Nanobody substitutions against an Enterobacterales helix-turn-helix protein

Target, a helix-turn-helix domain-containing protein from Enterobacterales: MEELRIFLNSLSSDEQRMFACECGTSIGYLRKALSKGQVLGASLCVLIERASNGEVTRQQLRPFDWMNIWPELEDTKTLTQPLSGSLIHENQA

Starting nanobody (VHH): QVQLQESGGGLVQAGGSLRLSCAVSGSLFRFLNMDWYRQAPGKQRELVASLTRFGKTDYADSVKGRFTITRDNAKNTVYLQMNSLKPEDTAVYYCHASRTVNLRLGRYEDYWGQGTQVTVSS

Predicted structure:
Amino acid sequence: MEELRIFLNSLSSDEQRMFACECGTSIGYLRKALSKGQVLGASLCVLIERASNGEVTRQQLRPFDWMNIWPELEDTKTLTQPLSGSLIHENQA
Amino acid sequence: QVQLQESGGGLVQAGGSLRLSCAVSGSLFRFLNMDWYRQAPGKQRELVASLTRFGKTDYADSVKGRFTITRDNAKNTVYLQMNSLKPEDTAVYYCHASRTVNLRLGRYEDYWGQGTQVTVSS
Repeated sequence: MEELRIFLNSLSSDEQRMFACECGTSIGYLRKALSKGQVLGASLCVLIERASNGEVTRQQLRPFDWMNIWPELEDTKTLTQPLSGSLIHENQA
Repeated sequence: QVQLQESGGGLVQAGGSLRLSCAVSGSLFRFLNMDWYRQAPGKQRELVASLTRFGKTDYADSVKGRFTITRDNAKNTVYLQMNSLKPEDTAVYYCHASRTVNLRLGRYEDYWGQGTQVTVSS
């Protein structure tokens, strides 16, 4: 949710309104949700991710249950940290 | 109230270059997908180049490798750099903008410029 606040704050007031409208909601609704720590609906989370070109992700918007809604996203998480390269080859000399 | 104003057209010899500009008025520029179209006399208007608001480009096969579309968000301007021009590139070039008003409902808006003439002599 903090990612959404930072993203919105990077926009002018008119741009914030247009972004919210593109997502089918209002800037007032988004600001209220940010203020109250309100969980956004799953479809709105997808629209925010699309409208922000991934700068705000649905995992960031729903950190506690995104895996239960979008289990297919788990595979991208496991591919972001290569474990083998740093520990495969120890200096034996 | 998005308005588009093309400039930079003119007469150029084959093999030459031109850079078209499209100045965009209003506060919506960051939300616009931008395109260039062209229309030669007696022909249908065709898409030449496209640039999404997120930077993805696409080009007609006839201009790939010769034309480059770019945008400058600070100047609210889109450019079409046209290199290695051929007489077949002679046309009126139109700037076109579109945006999604509402993703949930699939509502879109689009806007057209007045066009700028490009003439390529042999």

Residues are numbered sequentially along each chain, without an antibody numbering scheme. All structures and binding outcomes here come from computed predictions of the interface, and none is measured.

The starting nanobody sits on a mostly helical site. In CDR1, L28 and F31 rest on target M18, F31 also meets E15 and F19, and R30 forms a salt bridge with E15. In CDR2, R53 pairs with target E22 and F54 lies against S52 and N53. CDR3 runs past target E22 and over L47, R50 and A51.

Round 1. V101H changes a CDR3 valine whose backbone hydrogen bonds to the backbone of target E22. Predicted affinity is lower than for the starting design, which stays in place. The variant has no reliable pose, so its contacts are unknown. Histidine has the same backbone groups, but the β-branched valine may be better at holding the loop in shape for that bond.

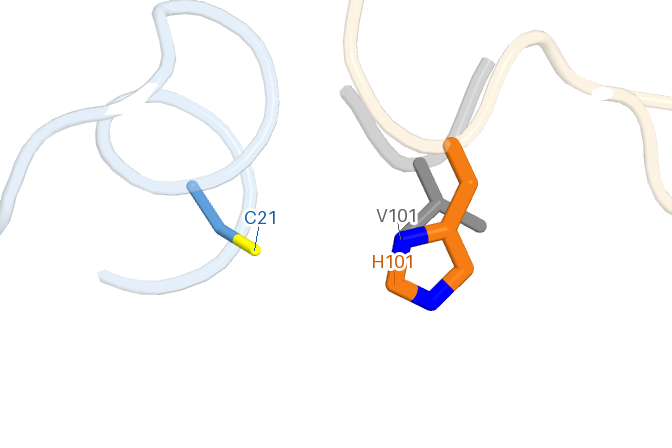
V101H, overlaid on the earlier pose near target C21, with the old side chain in gray, the new one in orange and target residues in blue. The close-ups each come from a single predicted structure, whose polar contacts are dashed; the discussion ignores those that don't recur across predictions.

Round 2. R104E reverses the charge of a CDR3 residue that hydrogen bonds to target S43 and lies against L47. The variant is expected to be a weaker binder and is dropped. Its placement on the target is uncertain. Glutamate probably lacks the reach and hydrogen bond donors that let arginine cover a leucine while meeting a polar partner.

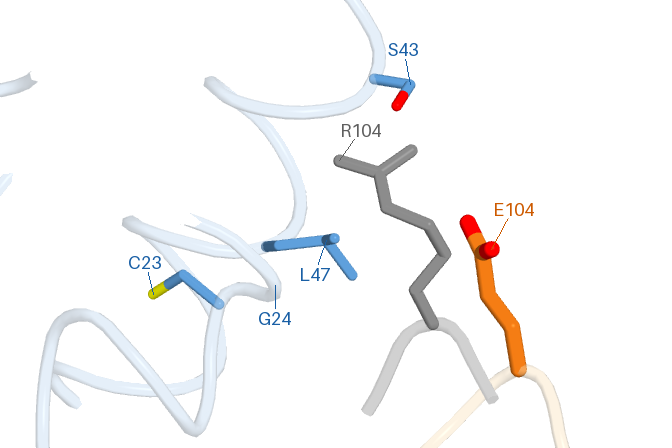
R104E, overlaid on the earlier pose, with target C23, G24, S43 and L47.

Round 3. T100Y puts an aromatic ring in CDR3, where threonine only grazes target E22. This is a predicted gain, and the variant becomes the best design so far. Y100 packs against E22 and the nanobody shifts: its R30 gains a salt bridge with target D14, T52 meets N53 and F54 reaches F7, while L28 leaves M18. The ring likely fills space that threonine leaves open, though the new seating may contribute too.

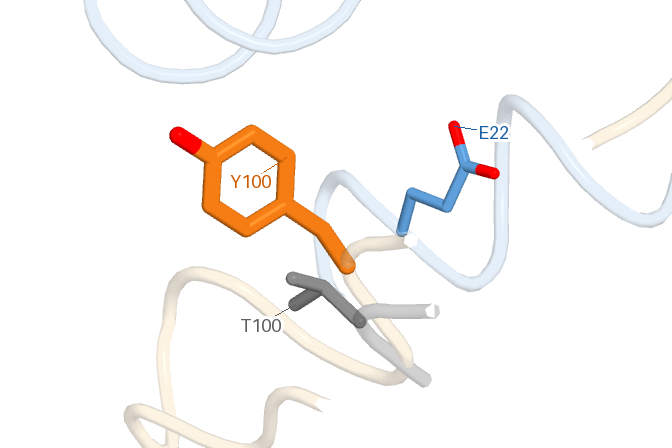
T100Y beside target E22.

Round 4. Y100V swaps that tyrosine, which rests on target E22, for a small hydrophobic residue. Predicted affinity falls, so Y100 stays. No dependable pose emerges. Valine is close to threonine in size and shape, which suggests that a nonpolar side chain is not enough here without the reach of the ring.

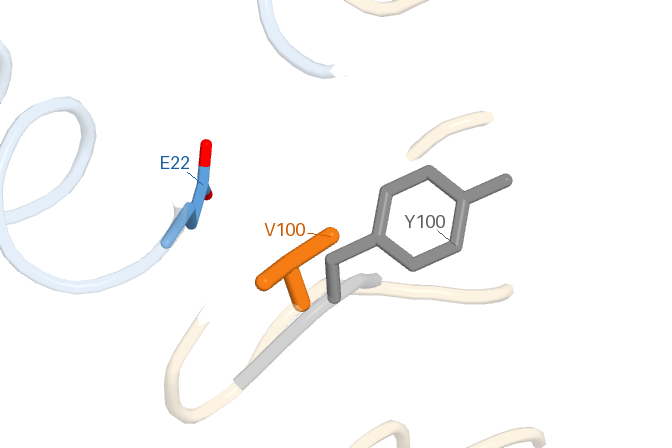
Y100V, overlaid on the earlier pose, beside target E22.

Round 5. S98V alters a serine near the base of CDR3 that has no consistent contact with the target. It is predicted to boost binding greatly and is carried forward with T100Y. V98 packs against S86 and L87, in a loop near the target's C terminus. The pose moves again, with binder N33 now hydrogen bonding to target N53, and binder D35 to both the side chain and backbone of S86. Valine plausibly gives this loop a nonpolar surface to settle on, and may also steady the strand leading into CDR3.

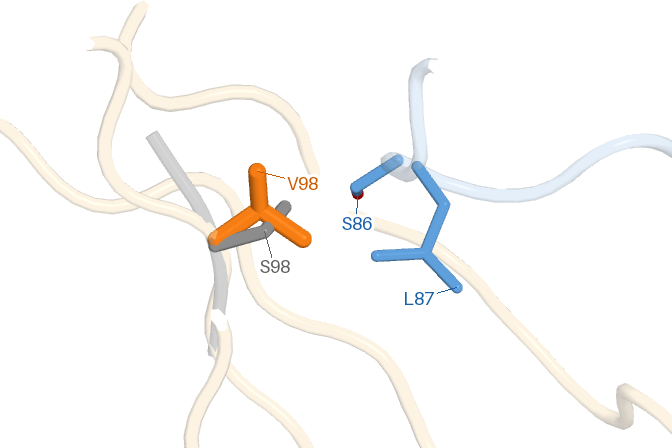
S98V with target S86 and L87, the old binder overlaid on the new pose.

Round 6. N33S shortens the CDR1 residue that hydrogen bonds to target N53. The variant scores below the best design so far and is set aside. S33 hardly reaches N53, the pose shifts, and binder D35 loses its hold on target S86. Serine can form hydrogen bonds but is probably too short to make this one.

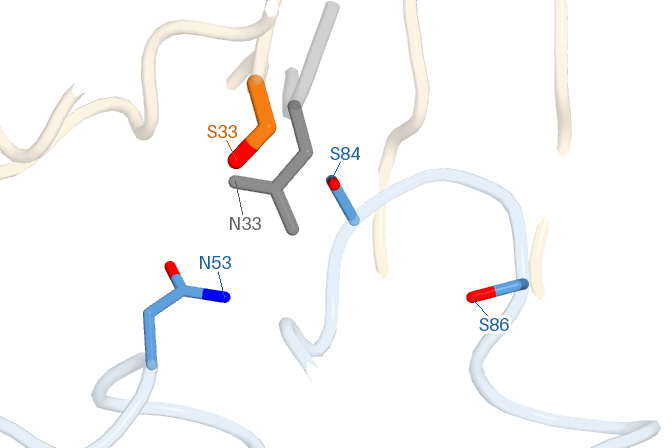
N33S with target N53, S84 and S86.

Round 7. Y100S removes the CDR3 ring, which by now lies against target E22, A51 and I88 and hydrogen bonds to N53. A large predicted loss follows, and tyrosine is retained. The variant cannot be placed with confidence. Serine offers a hydroxyl without the ring that carries it out to the target. Taken with threonine and valine, this points to a need for size at position 100.

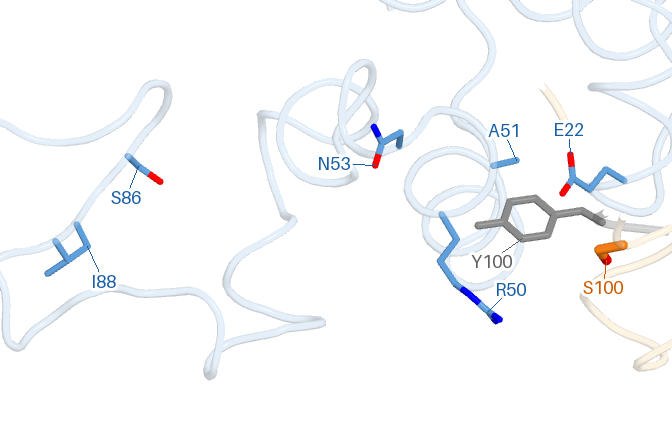
Y100S with target E22, R50, A51, N53, S86 and I88.

Round 8. S50G strips the side chain from a CDR2 serine that brushes target L83 and G85. Predicted affinity is essentially unchanged, and the substitution is not adopted. G50 only skims target S84, and binder D35 loses its hydrogen bonds and packing with S86. Neither the serine side chain nor those D35 contacts appear essential.

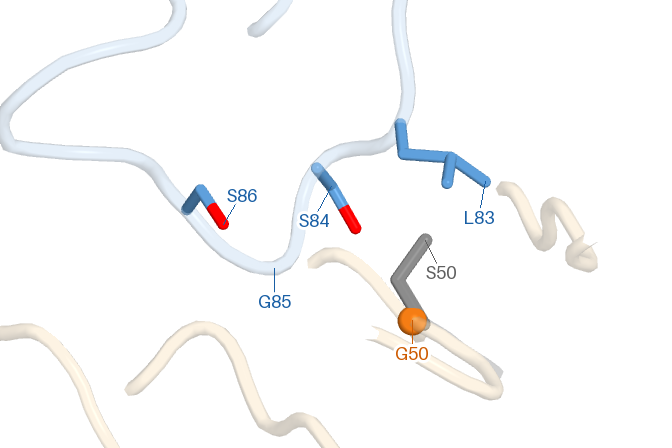
S50G beside target L83, S84, G85 and S86.

Round 9. F54E places an acid in CDR2, where phenylalanine packs against target F7, L11, S52 and E55. The variant is expected to be a much weaker binder and is discarded. There is no trustworthy pose to inspect. The likely cost is the loss of a ring against hydrophobic F7 and L11, perhaps compounded by a negative charge next to E55.

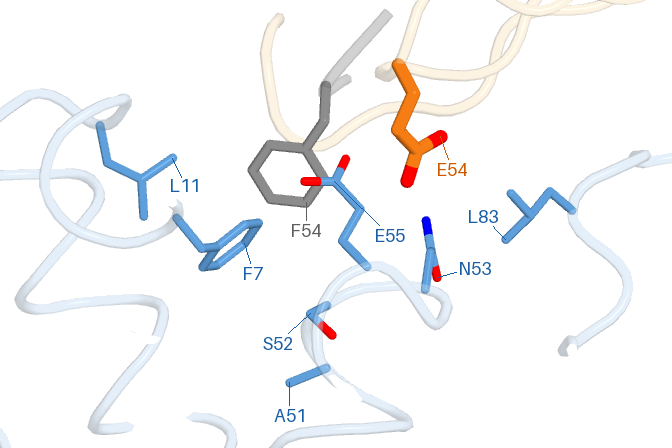
F54E with target F7, L11, S52 and E55 among the surrounding residues.

Round 10. F31Y adds a hydroxyl to the CDR1 ring that lies on target E15 and M18. Predicted affinity is higher, and Y31 joins V98 and Y100 in the best design so far. The tyrosine touches the same residues and shows no new hydrogen bond, so the contacts do not explain the gain. A more polar ring tip may simply suit the acidic surroundings.

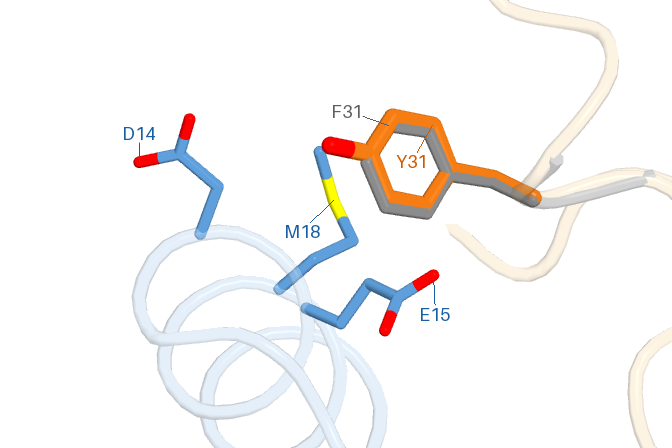
F31Y with target D14, E15 and M18.

Round 11. L32Y enlarges the next CDR1 residue, which makes no lasting contact with the target. The variant scores level with the best design so far, and leucine is kept. Y32 does not engage the target either, so the added ring probably has nothing there to act on.

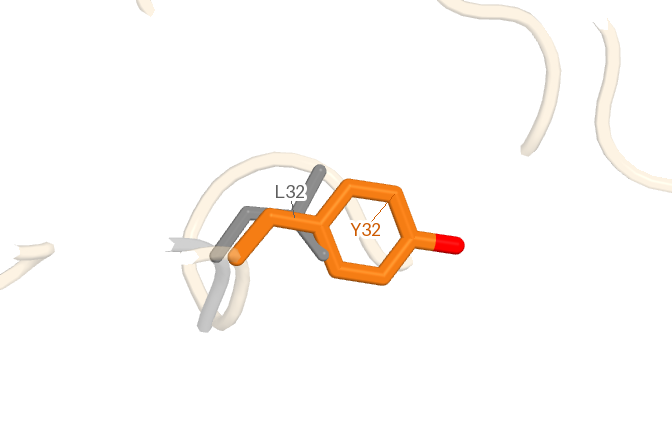
L32Y, with no target residue near enough to be drawn.

Round 12. F54T tries a small, neutral, polar residue in place of the CDR2 ring on target F7, L11, S52 and E55. It is predicted to diminish binding sharply, and F54 remains. T54 still touches F7 and gains a hydrogen bond to E55, but no longer packs on L11 or S52. The pose shifts, and framework L47 of the nanobody comes away from target S84. Since threonine and glutamate both fare badly, the missing hydrophobic bulk is a likelier common cause than charge.

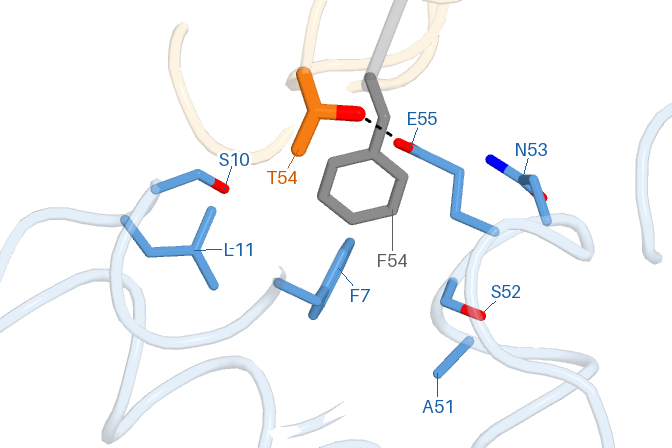
F54T with target F7, L11, S52 and E55 among the surrounding residues.

Round 13. D35E lengthens an acid at the end of CDR1 that, in the best design so far, only lightly touches target G85 and S86. There is no clear predicted gain or loss, and D35 stays. E35 hydrogen bonds to S86 and packs against I88, and binder V98 moves from S86 to I88. Meanwhile, binder N33 loses its bond to target N53 and binder L47 leaves S84. The new contacts appear to be offset by the lost ones.

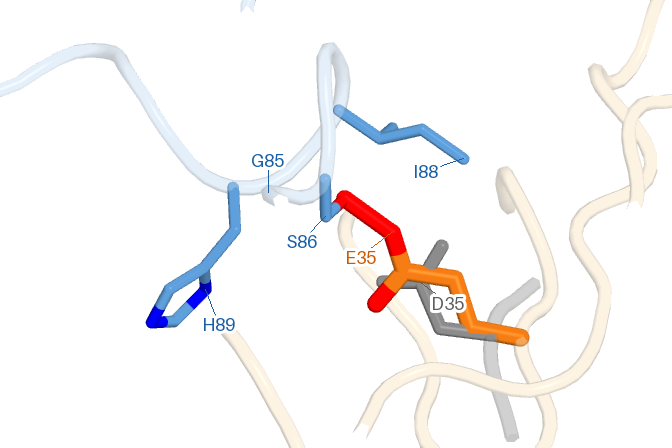
D35E with target G85, S86, I88 and H89.

Round 14. N102Y introduces a ring at a CDR3 position where asparagine skirts target C21, E22, C23 and G24. Predicted affinity is far lower, so the variant is dropped. Y102 does pack against G24, and the contacts give no evident reason for the loss. The position may have little room, or the loop may depend on a backbone conformation that asparagine adopts readily.

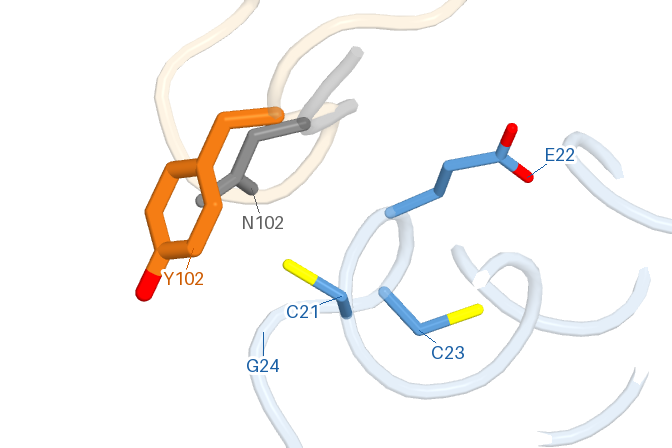
N102Y with target C21, E22, C23 and G24.

Round 15. N102Q keeps the amide beside the same stretch, target C21 to G24, and extends it by a methylene. This scores far below the best design so far, leaving N102 in place. Q102 makes much the same glancing contacts, with C21, E22 and G24. That even this conservative substitution is costly suggests the size or loop-shaping ability of asparagine matters more than its visible contacts.

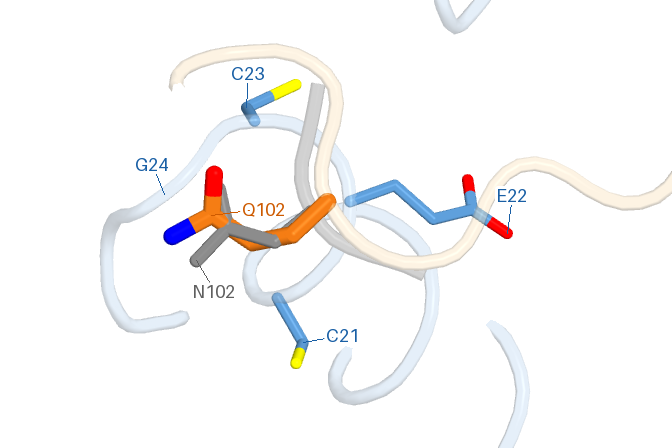
N102Q with target C21, E22, C23 and G24.

Round 16. L103M replaces the CDR3 leucine that packs against target R50 and A51 and shares a backbone hydrogen bond with E22. The result is a large predicted loss, and leucine is kept. M103 preserves all of these contacts and adds packing on target E22 and L47, so the contacts do not account for the outcome. Branched leucine may fit more snugly and be less costly to immobilize than flexible methionine.

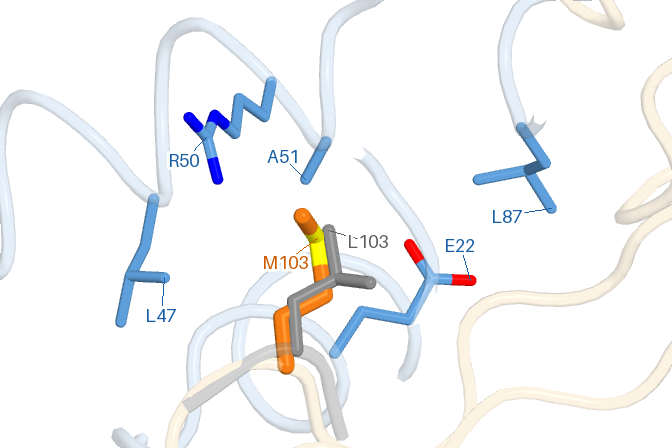
L103M with target E22, L47, R50, A51 and L87.

Round 17. Y108R puts a positive charge in CDR3, where tyrosine rests on target I88. Predicted binding holds about steady, and the substitution is not carried forward. R108 packs against target E90 and forms a salt bridge with it. This looks like an even trade of a hydrophobic contact for a charged one.

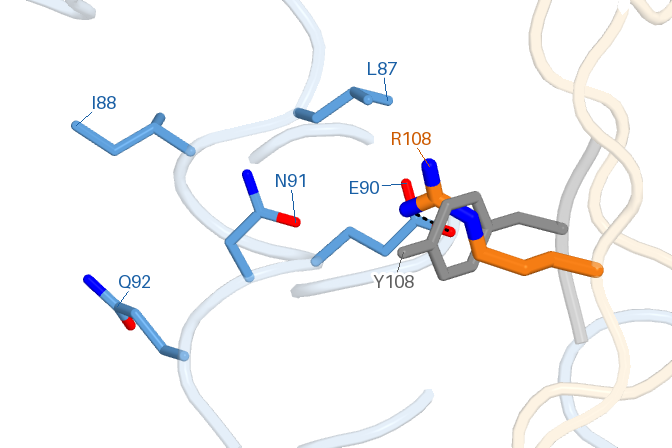
Y108R with target L87, I88, E90, N91 and Q92.

The best design overall is F31Y/S98V/T100Y. It has a confidently modelled interface and is expected to be a much stronger binder than the starting nanobody.

Final nanobody: QVQLQESGGGLVQAGGSLRLSCAVSGSLFRYLNMDWYRQAPGKQRELVASLTRFGKTDYADSVKGRFTITRDNAKNTVYLQMNSLKPEDTAVYYCHAVRYVNLRLGRYEDYWGQGTQVTVSS

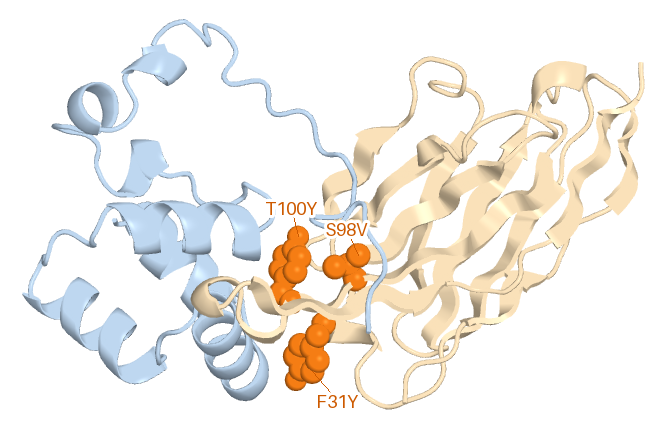
The final complex, with the target in pale blue, the nanobody in pale orange and the side chains that differ from the start as orange spheres.

The predictions favor a binder that covers the target's helical face with rings and also engages the loop around S86. They call for a large hydrophobic side chain at binder position 54, as phenylalanine provides against target F7 and L11. Tyrosine is preferred at 100, where it packs on E22 and A51 and hydrogen bonds to N53, and at 31, over E15 and M18. Valine at 98 gives a compact nonpolar contact with S86, and asparagine at 33 has the length to reach N53. Binder R53 keeps its salt bridge with target E22, though no round tests it.

In the middle of CDR3, the predictions favor leaving V101, N102, L103 and R104 as they are, with L103 bonded to the backbone of target E22 and R104 lying on G24 and L47. They disfavor small residues at 100, small or acidic ones at 54, serine at 33, histidine at 101, larger residues at 102, methionine at 103 and an acid at 104. Positions 32, 35, 50 and 108 each tolerate the substitution tried, and an added hydrogen bond, salt bridge or packing contact is not by itself a sign of higher predicted affinity.